Substitutions in a minibinder against a sortase-like acyltransferase

The target was a sortase-like acyltransferase from Desulfitobacterium dehalogenans.

Target sequence: MRWEFGRYTINTDKSLISADRVKEFLSDSYWARDRSKELIEKTIENSFCYGVYHEEELVGFARVVTDYSTIVWISDVYIDRIHREKGLGKKIIACILETPEFKNVRSALVTRDAHGLYEQFGFESVESIFMVRKPTE

Starting sequence of the 76-residue minibinder: SSEESLMKEGNMMAMGMMMLRMLDEAEKGSKEAKKLLKSIGKALADLMNKEAKAAEWQKVYQKQAKKFQKYMKKNQ

Predicted starting complex, target first:
């Protein structure tokens, strides 16, 4: 799947995702800063992934772990610092929730500090950092 | 290390799955499930906010999983 957003592209083609670039992103995270390239490659291989591209450069990432039925677990949402404040975080979540394979599946994630972003999409906090979105009928 | 990061991620997801099950049970009226939901949620928040190391993640996960298993055995 492919979406256009201004001069950005969101794409689910995992062959376009550089594991080295994802490692750079996650090294700047509080949840995955020490994750090896080898583990990142394995998680990409076994997950549904989204890359955000600017002029063919990977500038954002998200990863979904799912059985397509009982859970959509949203993980590793990251936008490169120099591309923030352009609506890309909101756009990548919208793309995830529009993905046909995830329709009518409950979504969940953990966030320390991004509640305002996810609440816009109907996620609700369950005991602080755990957020859940009920399936849309 | 890579394996430590993987263990933390796995334990976080497992605690999330326990919370989803307890949320469902609490919505059916279980006061015990609502109490356990709060316990797991507070533990998860503490681990994330203090950026706990993998060993602490494992210990906290095992403690919460034991409580969860007791609930499920008693109520299934």
């Amino acid at each position: 799947m492919r979406w256009e957003f201004g001069r950005y592209t969101i794409n689910t083609d995992k062959s376009l995702i550089s594991a080295d670039r994802v490692k750079e992103f996650l090294s700047d995270s509080y949840w995955a800063r020490d994750r090896s390239k080898e583990l990142i490659e394995k998680t990409i291989e076994n997950s549904f992934c989204y890359g955000v591209y600017h002029e063919e450069e990977l500038v954002g990432f998200a990863r979904v772990v799912t059985d397509y039925s009982t859970i959509v677990w949203i993980s590793d949402v990251y936008i490169d610092r120099i591309h923030r404040e352009k609506g890309l975080g909101k756009k990548i979540i919208a793309c995830i929730l529009e993905t046909p394979e995830f329709k009518n599946v409950r979504s969940a994630l953990v966030t320390r500090d991004a509640h305002g972003l996810y609440e816009q999409f109907g996620f609700e906090s369950v005991e602080s950092i755990f957020m859940v979105r009920k399936p849309t009928e | 290390s890579s394996e430590e990061s993987l263990m933390k991620e796995g334990n976080m997801m497992a605690m999330g799955m326990m919370m989803l099950r307890m949320l469902d049970e609490a919505e059916k009226g279980s006061k015990e499930a609502k109490k356990l939901l709060k316990s797991i949620g507070k533990a998860l928040a503490d681990l994330m906010n203090k950026e706990a190391k993998a060993a602490e993640w494992q210990k906290v996960y095992q403690k919460q999983a034991k409580k969860f298993q007791k609930y499920m055995k008693k109520n299934q």

Nothing was measured in a lab: the structures were predicted, and each effect was judged by a computed score.

1. The first mutant combined Asn11Leu in binder helix 1 with Ala45Glu in helix 2, and it was superior to the starting design by the score. Position 11 had no lasting target contact in either form. Glu45 kept the alanine's packing against target Ile129 and also reached target Ser128, resting against it and forming a hydrogen bond. That bond may have helped, but the substitutions were not tested separately. Both went into the current lead.

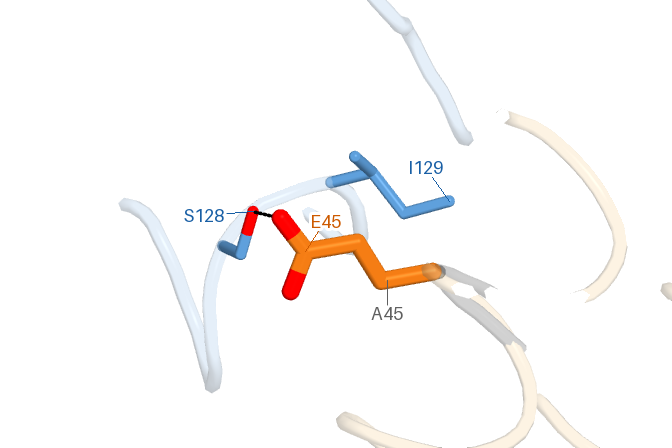
Ala45Glu beside target Ser128 and Ile129, with the old side chain in gray, the new one in orange and target residues in blue. In every panel, a dashed line is a polar contact in that particular model; some don't hold up in repeat predictions, and the text doesn't count them.

2. With Lys53Ser, in a binder loop, the modelled interaction got stronger. Neither side chain steadily touched the target, although binder Ser2 gained a hydrogen bond to the backbone of target Asp34. The local contacts did not explain the gain. Ser53 joined the current lead.

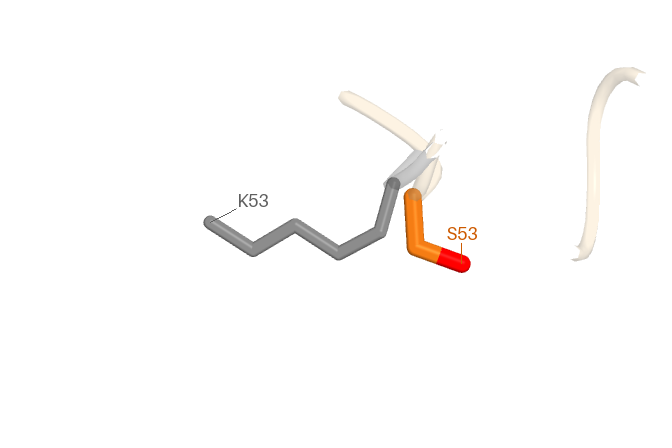
Lys53Ser, with no target residue near enough to draw.

3. Leu47Lys in helix 2, together with Glu51Ala in the following loop, had a strongly negative predicted effect. Leu47 had only grazed target Tyr30, whereas Glu51 had packed against that ring and formed a salt bridge with target Arg112. Neither replacement held a contact. Losing the charge pair was a plausible cause, though the lysine may have contributed.

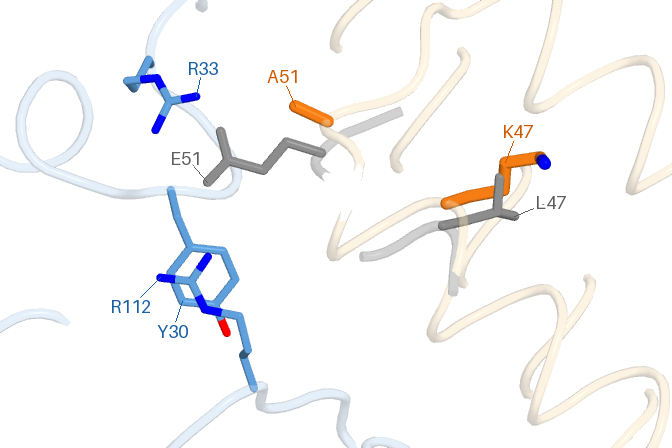
Glu51Ala and Leu47Lys with target Tyr30, Arg33 and Arg112.

4. Ser39Glu, in helix 2, was inferior to the current lead by the score. The position had no stable target contact before or after. Binder Ser2 lost its bond to target Asp34, but nothing at the substituted site accounted for the decline.

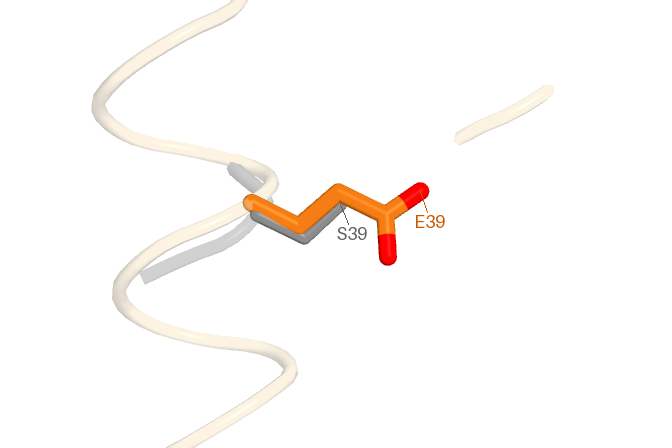
Ser39Glu, with no target residue within drawing range.

5. The loop substitution Glu51Asp made the modelled interaction weaker. The shorter acid formed a salt bridge with target Arg33, giving up the glutamate's contacts with target Tyr30 and Arg112. Negative charge alone was apparently insufficient, and the reach of glutamate's extra methylene seemed to matter.

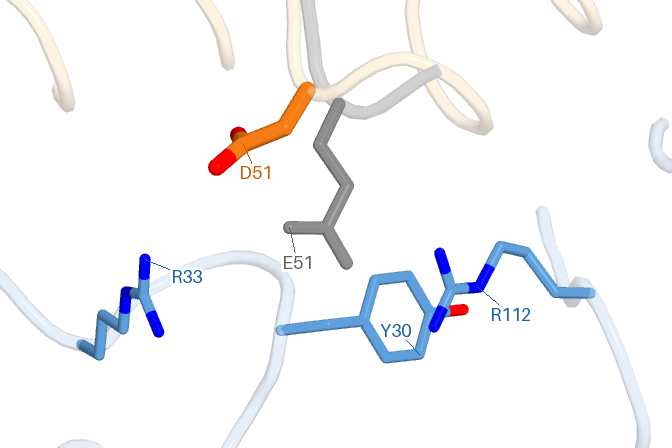
Glu51Asp with target Tyr30, Arg33 and Arg112.

6. For Glu45Tyr with Leu47Phe, both in helix 2, the predicted effect was negative. Tyr45 still lay against target Ile129 but lacked the hydrogen bond to target Ser128, and Phe47 found no steady partner. Binder Glu51 also lost its salt bridge to target Arg112. New packing along helix 1, including binder Met19 against target Val126, seemingly failed to offset these polar losses. Neither substitution could be blamed alone.

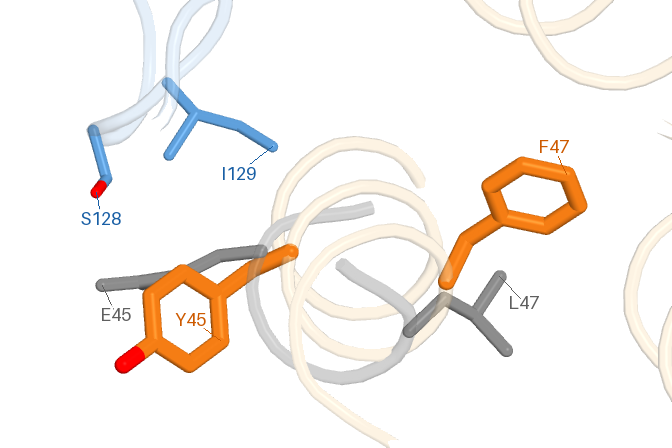
Glu45Tyr and Leu47Phe with target Ser128 and Ile129.

7. Gly16Ala, in helix 1, proved far inferior by the score. The glycine had just brushed target Trp73 and Phe130, and the added methyl group pressed against both. Although alanine usually favors a helix, here it probably crowded a spot where the binder backbone needed to sit close to the aromatic rings.

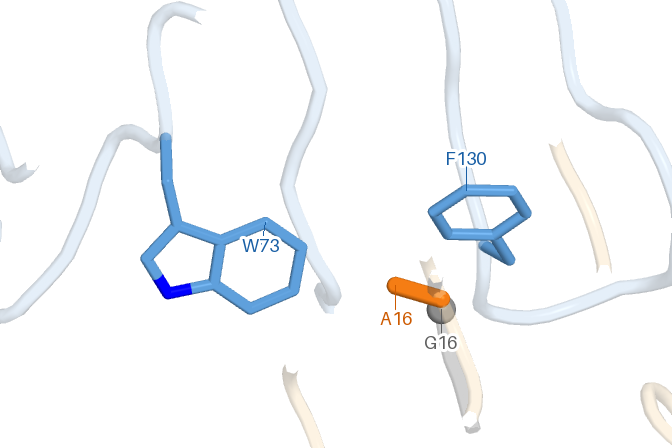
Gly16Ala beside target Trp73 and Phe130.

8. The modelled interaction became much weaker when helix 2 received Lys38Ile and Asn49Thr. Lys38 had rested against target Glu127, which the isoleucine hardly reached, while position 49 stayed in marginal contact with target Arg112. Removing a positive charge near an acid may have hurt, as may placing beta-branched residues in a helix. The separate contributions remained unresolved.

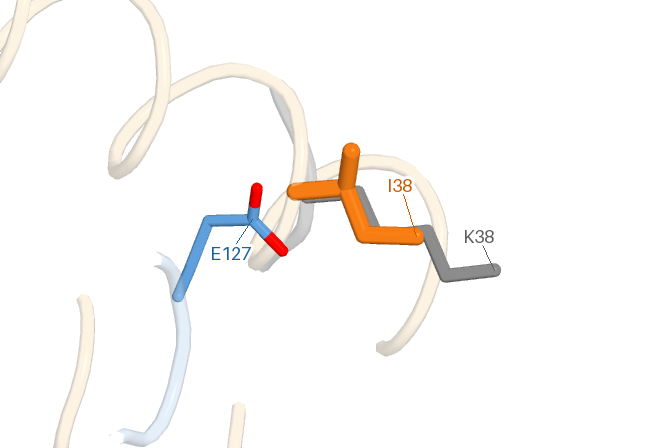
Lys38Ile beside target Glu127.

9. A mutant pairing Leu23Lys in helix 1 with Glu45Tyr in helix 2 was far inferior by the score. The binder could not be placed reliably, so its new contacts were unknown. In the current lead, Leu23 packed against target Val126, and Glu45 against target Ser128 and Ile129. Putting a charge on a hydrophobic contact was a likely problem, but Tyr45 had also appeared in an earlier inferior mutant.

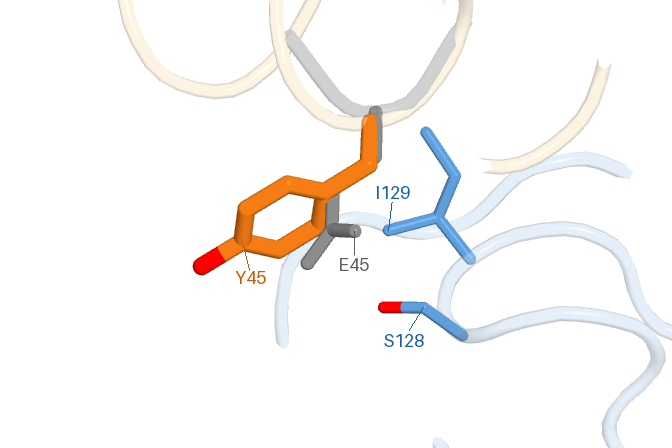
Glu45Tyr with target Ser128 and Ile129.

10. Glu9Lys reversed a charge in helix 1, with a large negative predicted effect. Glu9 had formed salt bridges with target Arg35 and Arg63, while also lying near the like-charged target Asp76. The mutant had no dependable binding geometry. Lysine might have suited the aspartate, but the arginines presumably dominated this patch and repelled it.

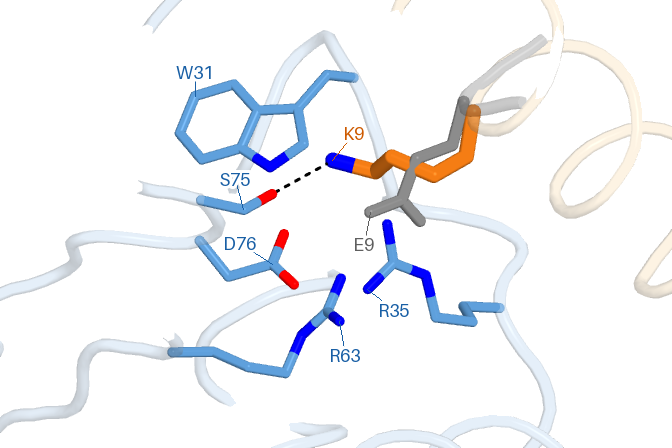
Glu9Lys among target Trp31, Arg35, Arg63, Ser75 and Asp76.

11. In helix 3, Trp57Tyr left the modelled interaction much weaker. The tryptophan had hydrogen-bonded to target Tyr30, whereas the tyrosine made no persistent contact. Binder Met12 also lost its packing against target Val110, and binder Glu51 its salt bridge to target Arg112. The indole therefore seemed to support the surrounding interface as well as supplying its own bond.

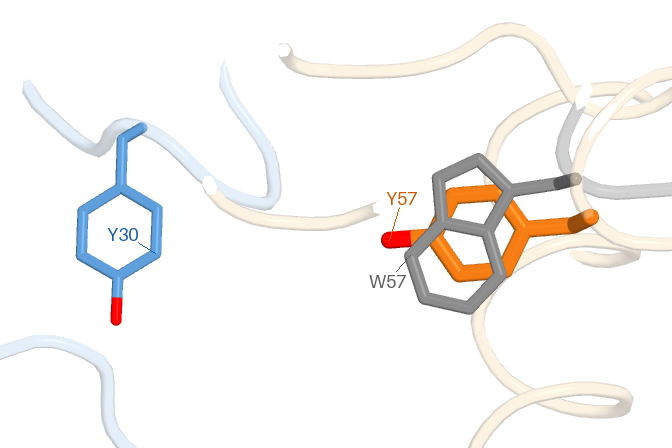
Trp57Tyr beside target Tyr30.

12. The predicted effect of Gly41Met, in helix 2, was strongly negative. Gly41 had made only glancing contact with target Glu127, and with methionine the binder's placement became uncertain. A long side chain probably had no room there, although no trustworthy structure was available to confirm a clash.

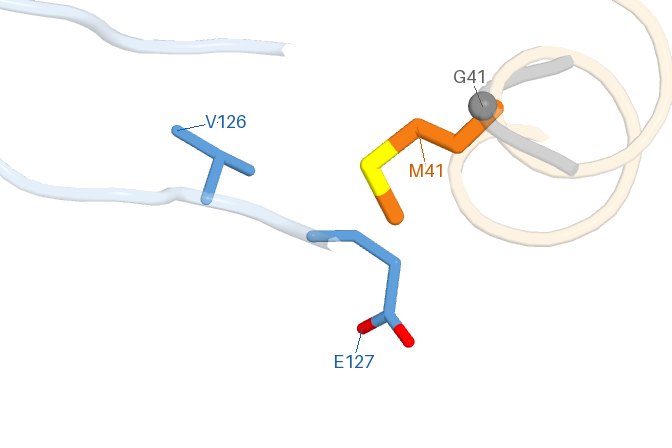
Gly41Met with target Val126 and Glu127.

13. Gly16Asn, back in helix 1, was far inferior to the current lead by the score. Glycine had sat lightly against target Trp73 and Phe130, and asparagine gave no convincing arrangement of the complex. Since a small nonpolar residue and a polar one had both fared badly, lack of space was the simplest inference.

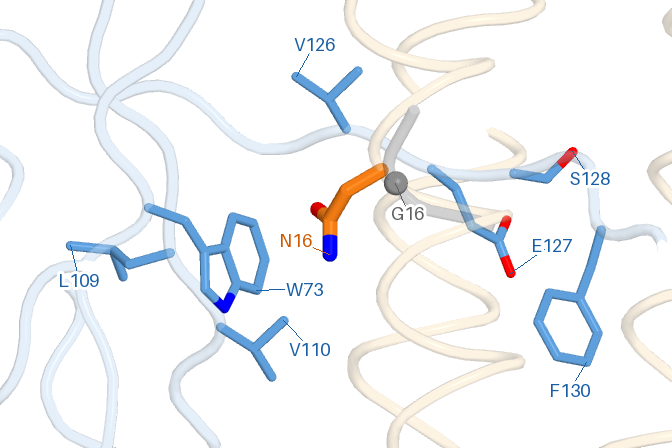
Gly16Asn with nearby target residues, including Trp73, Val110 and Phe130.

14. Combining Asp24Val in helix 1 with Met48Phe in helix 2 weakened the modelled interaction. Valine gave up the aspartate's salt bridge to target Arg106. Phe48 kept the methionine's contacts with target Tyr30, Val110, Arg112 and Ile129, including a backbone hydrogen bond to the arginine, and added target Trp31. The lost charge pair may have outweighed the extra packing, but phenylalanine was never tried alone.

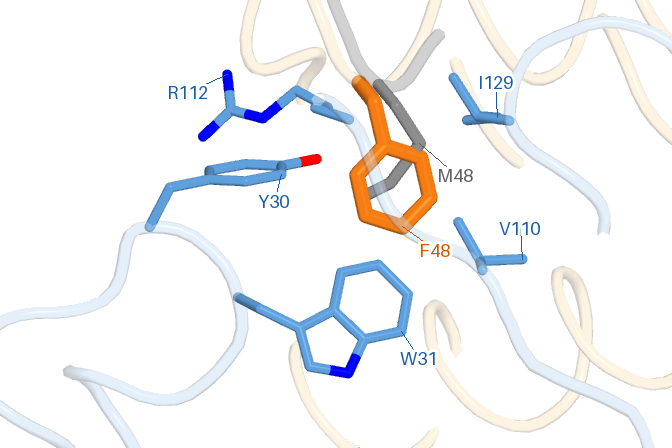
Met48Phe among target Tyr30, Trp31, Val110, Arg112 and Ile129.

15. Leu44Val, in helix 2, had a large negative predicted effect. Both side chains packed against target Ile129, and binder Lys8 gained contact with target Trp31, so the contacts offered no clear explanation. Valine's shorter reach or lower helix propensity may have been responsible.

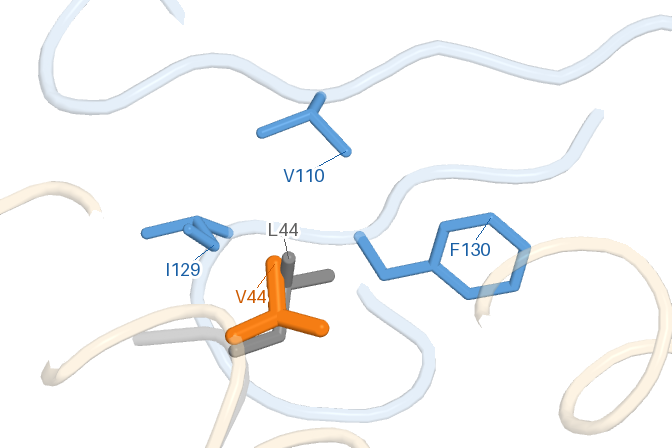
Leu44Val with target Val110, Ile129 and Phe130.

16. With Lys8Ile, in helix 1, the modelled interaction grew stronger. Lysine had lain against target Tyr30, while isoleucine settled against target Trp31, whose broad ring plausibly suited a nonpolar partner. The gain came even though binder Met48 lost contact with target Tyr30 and binder Ser2 lost its bond to target Asp34. That bond, also lost in many inferior mutants, thus appeared dispensable. Ile8 was kept.

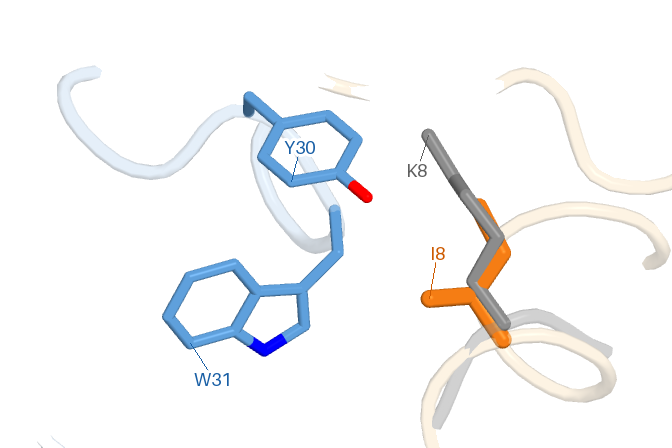
Lys8Ile beside target Tyr30 and Trp31.

The best design overall carried Lys8Ile, Asn11Leu, Ala45Glu and Lys53Ser. It was far superior to the starting design by the score, and its interface was predicted with confidence.

Final sequence: SSEESLMIEGLMMAMGMMMLRMLDEAEKGSKEAKKLLKSIGKALEDLMNKEASAAEWQKVYQKQAKKFQKYMKKNQ

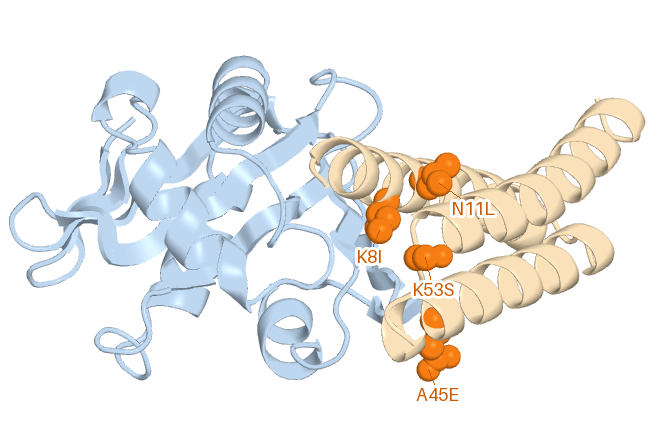
The whole final complex, with the target in pale blue, the binder in pale orange and side chains that differ from the start as orange spheres.

Taken together, the predictions favored a binder that met the target's basic residues with acids. The clearest cases were binder Glu9 against target Arg35 and Arg63, and binder Glu51, with its full reach, against target Arg112. Binder Asp24 paired with target Arg106, and binder Glu45 hydrogen-bonded to target Ser128, though neither position was changed alone. The salt bridge from binder Glu27 to target Lys134 went untested.

On the target's nonpolar surface, the predictions favored binder Ile8 against target Trp31 and binder Leu44 against target Ile129, with binder Trp57 bonding to target Tyr30. Binder Met12, Met13, Leu20, Leu23 and Met48 supplied much of the remaining modelled packing. Away from the target, serine was preferred to lysine at binder position 53, for reasons that stayed unclear.

The predictions argued against reversing the charge at binder position 9, shortening the side chains at 44 or 51, or exchanging Trp57 for tyrosine. They also favored keeping glycine at binder positions 16 and 41, where the target appeared to leave little room for a side chain.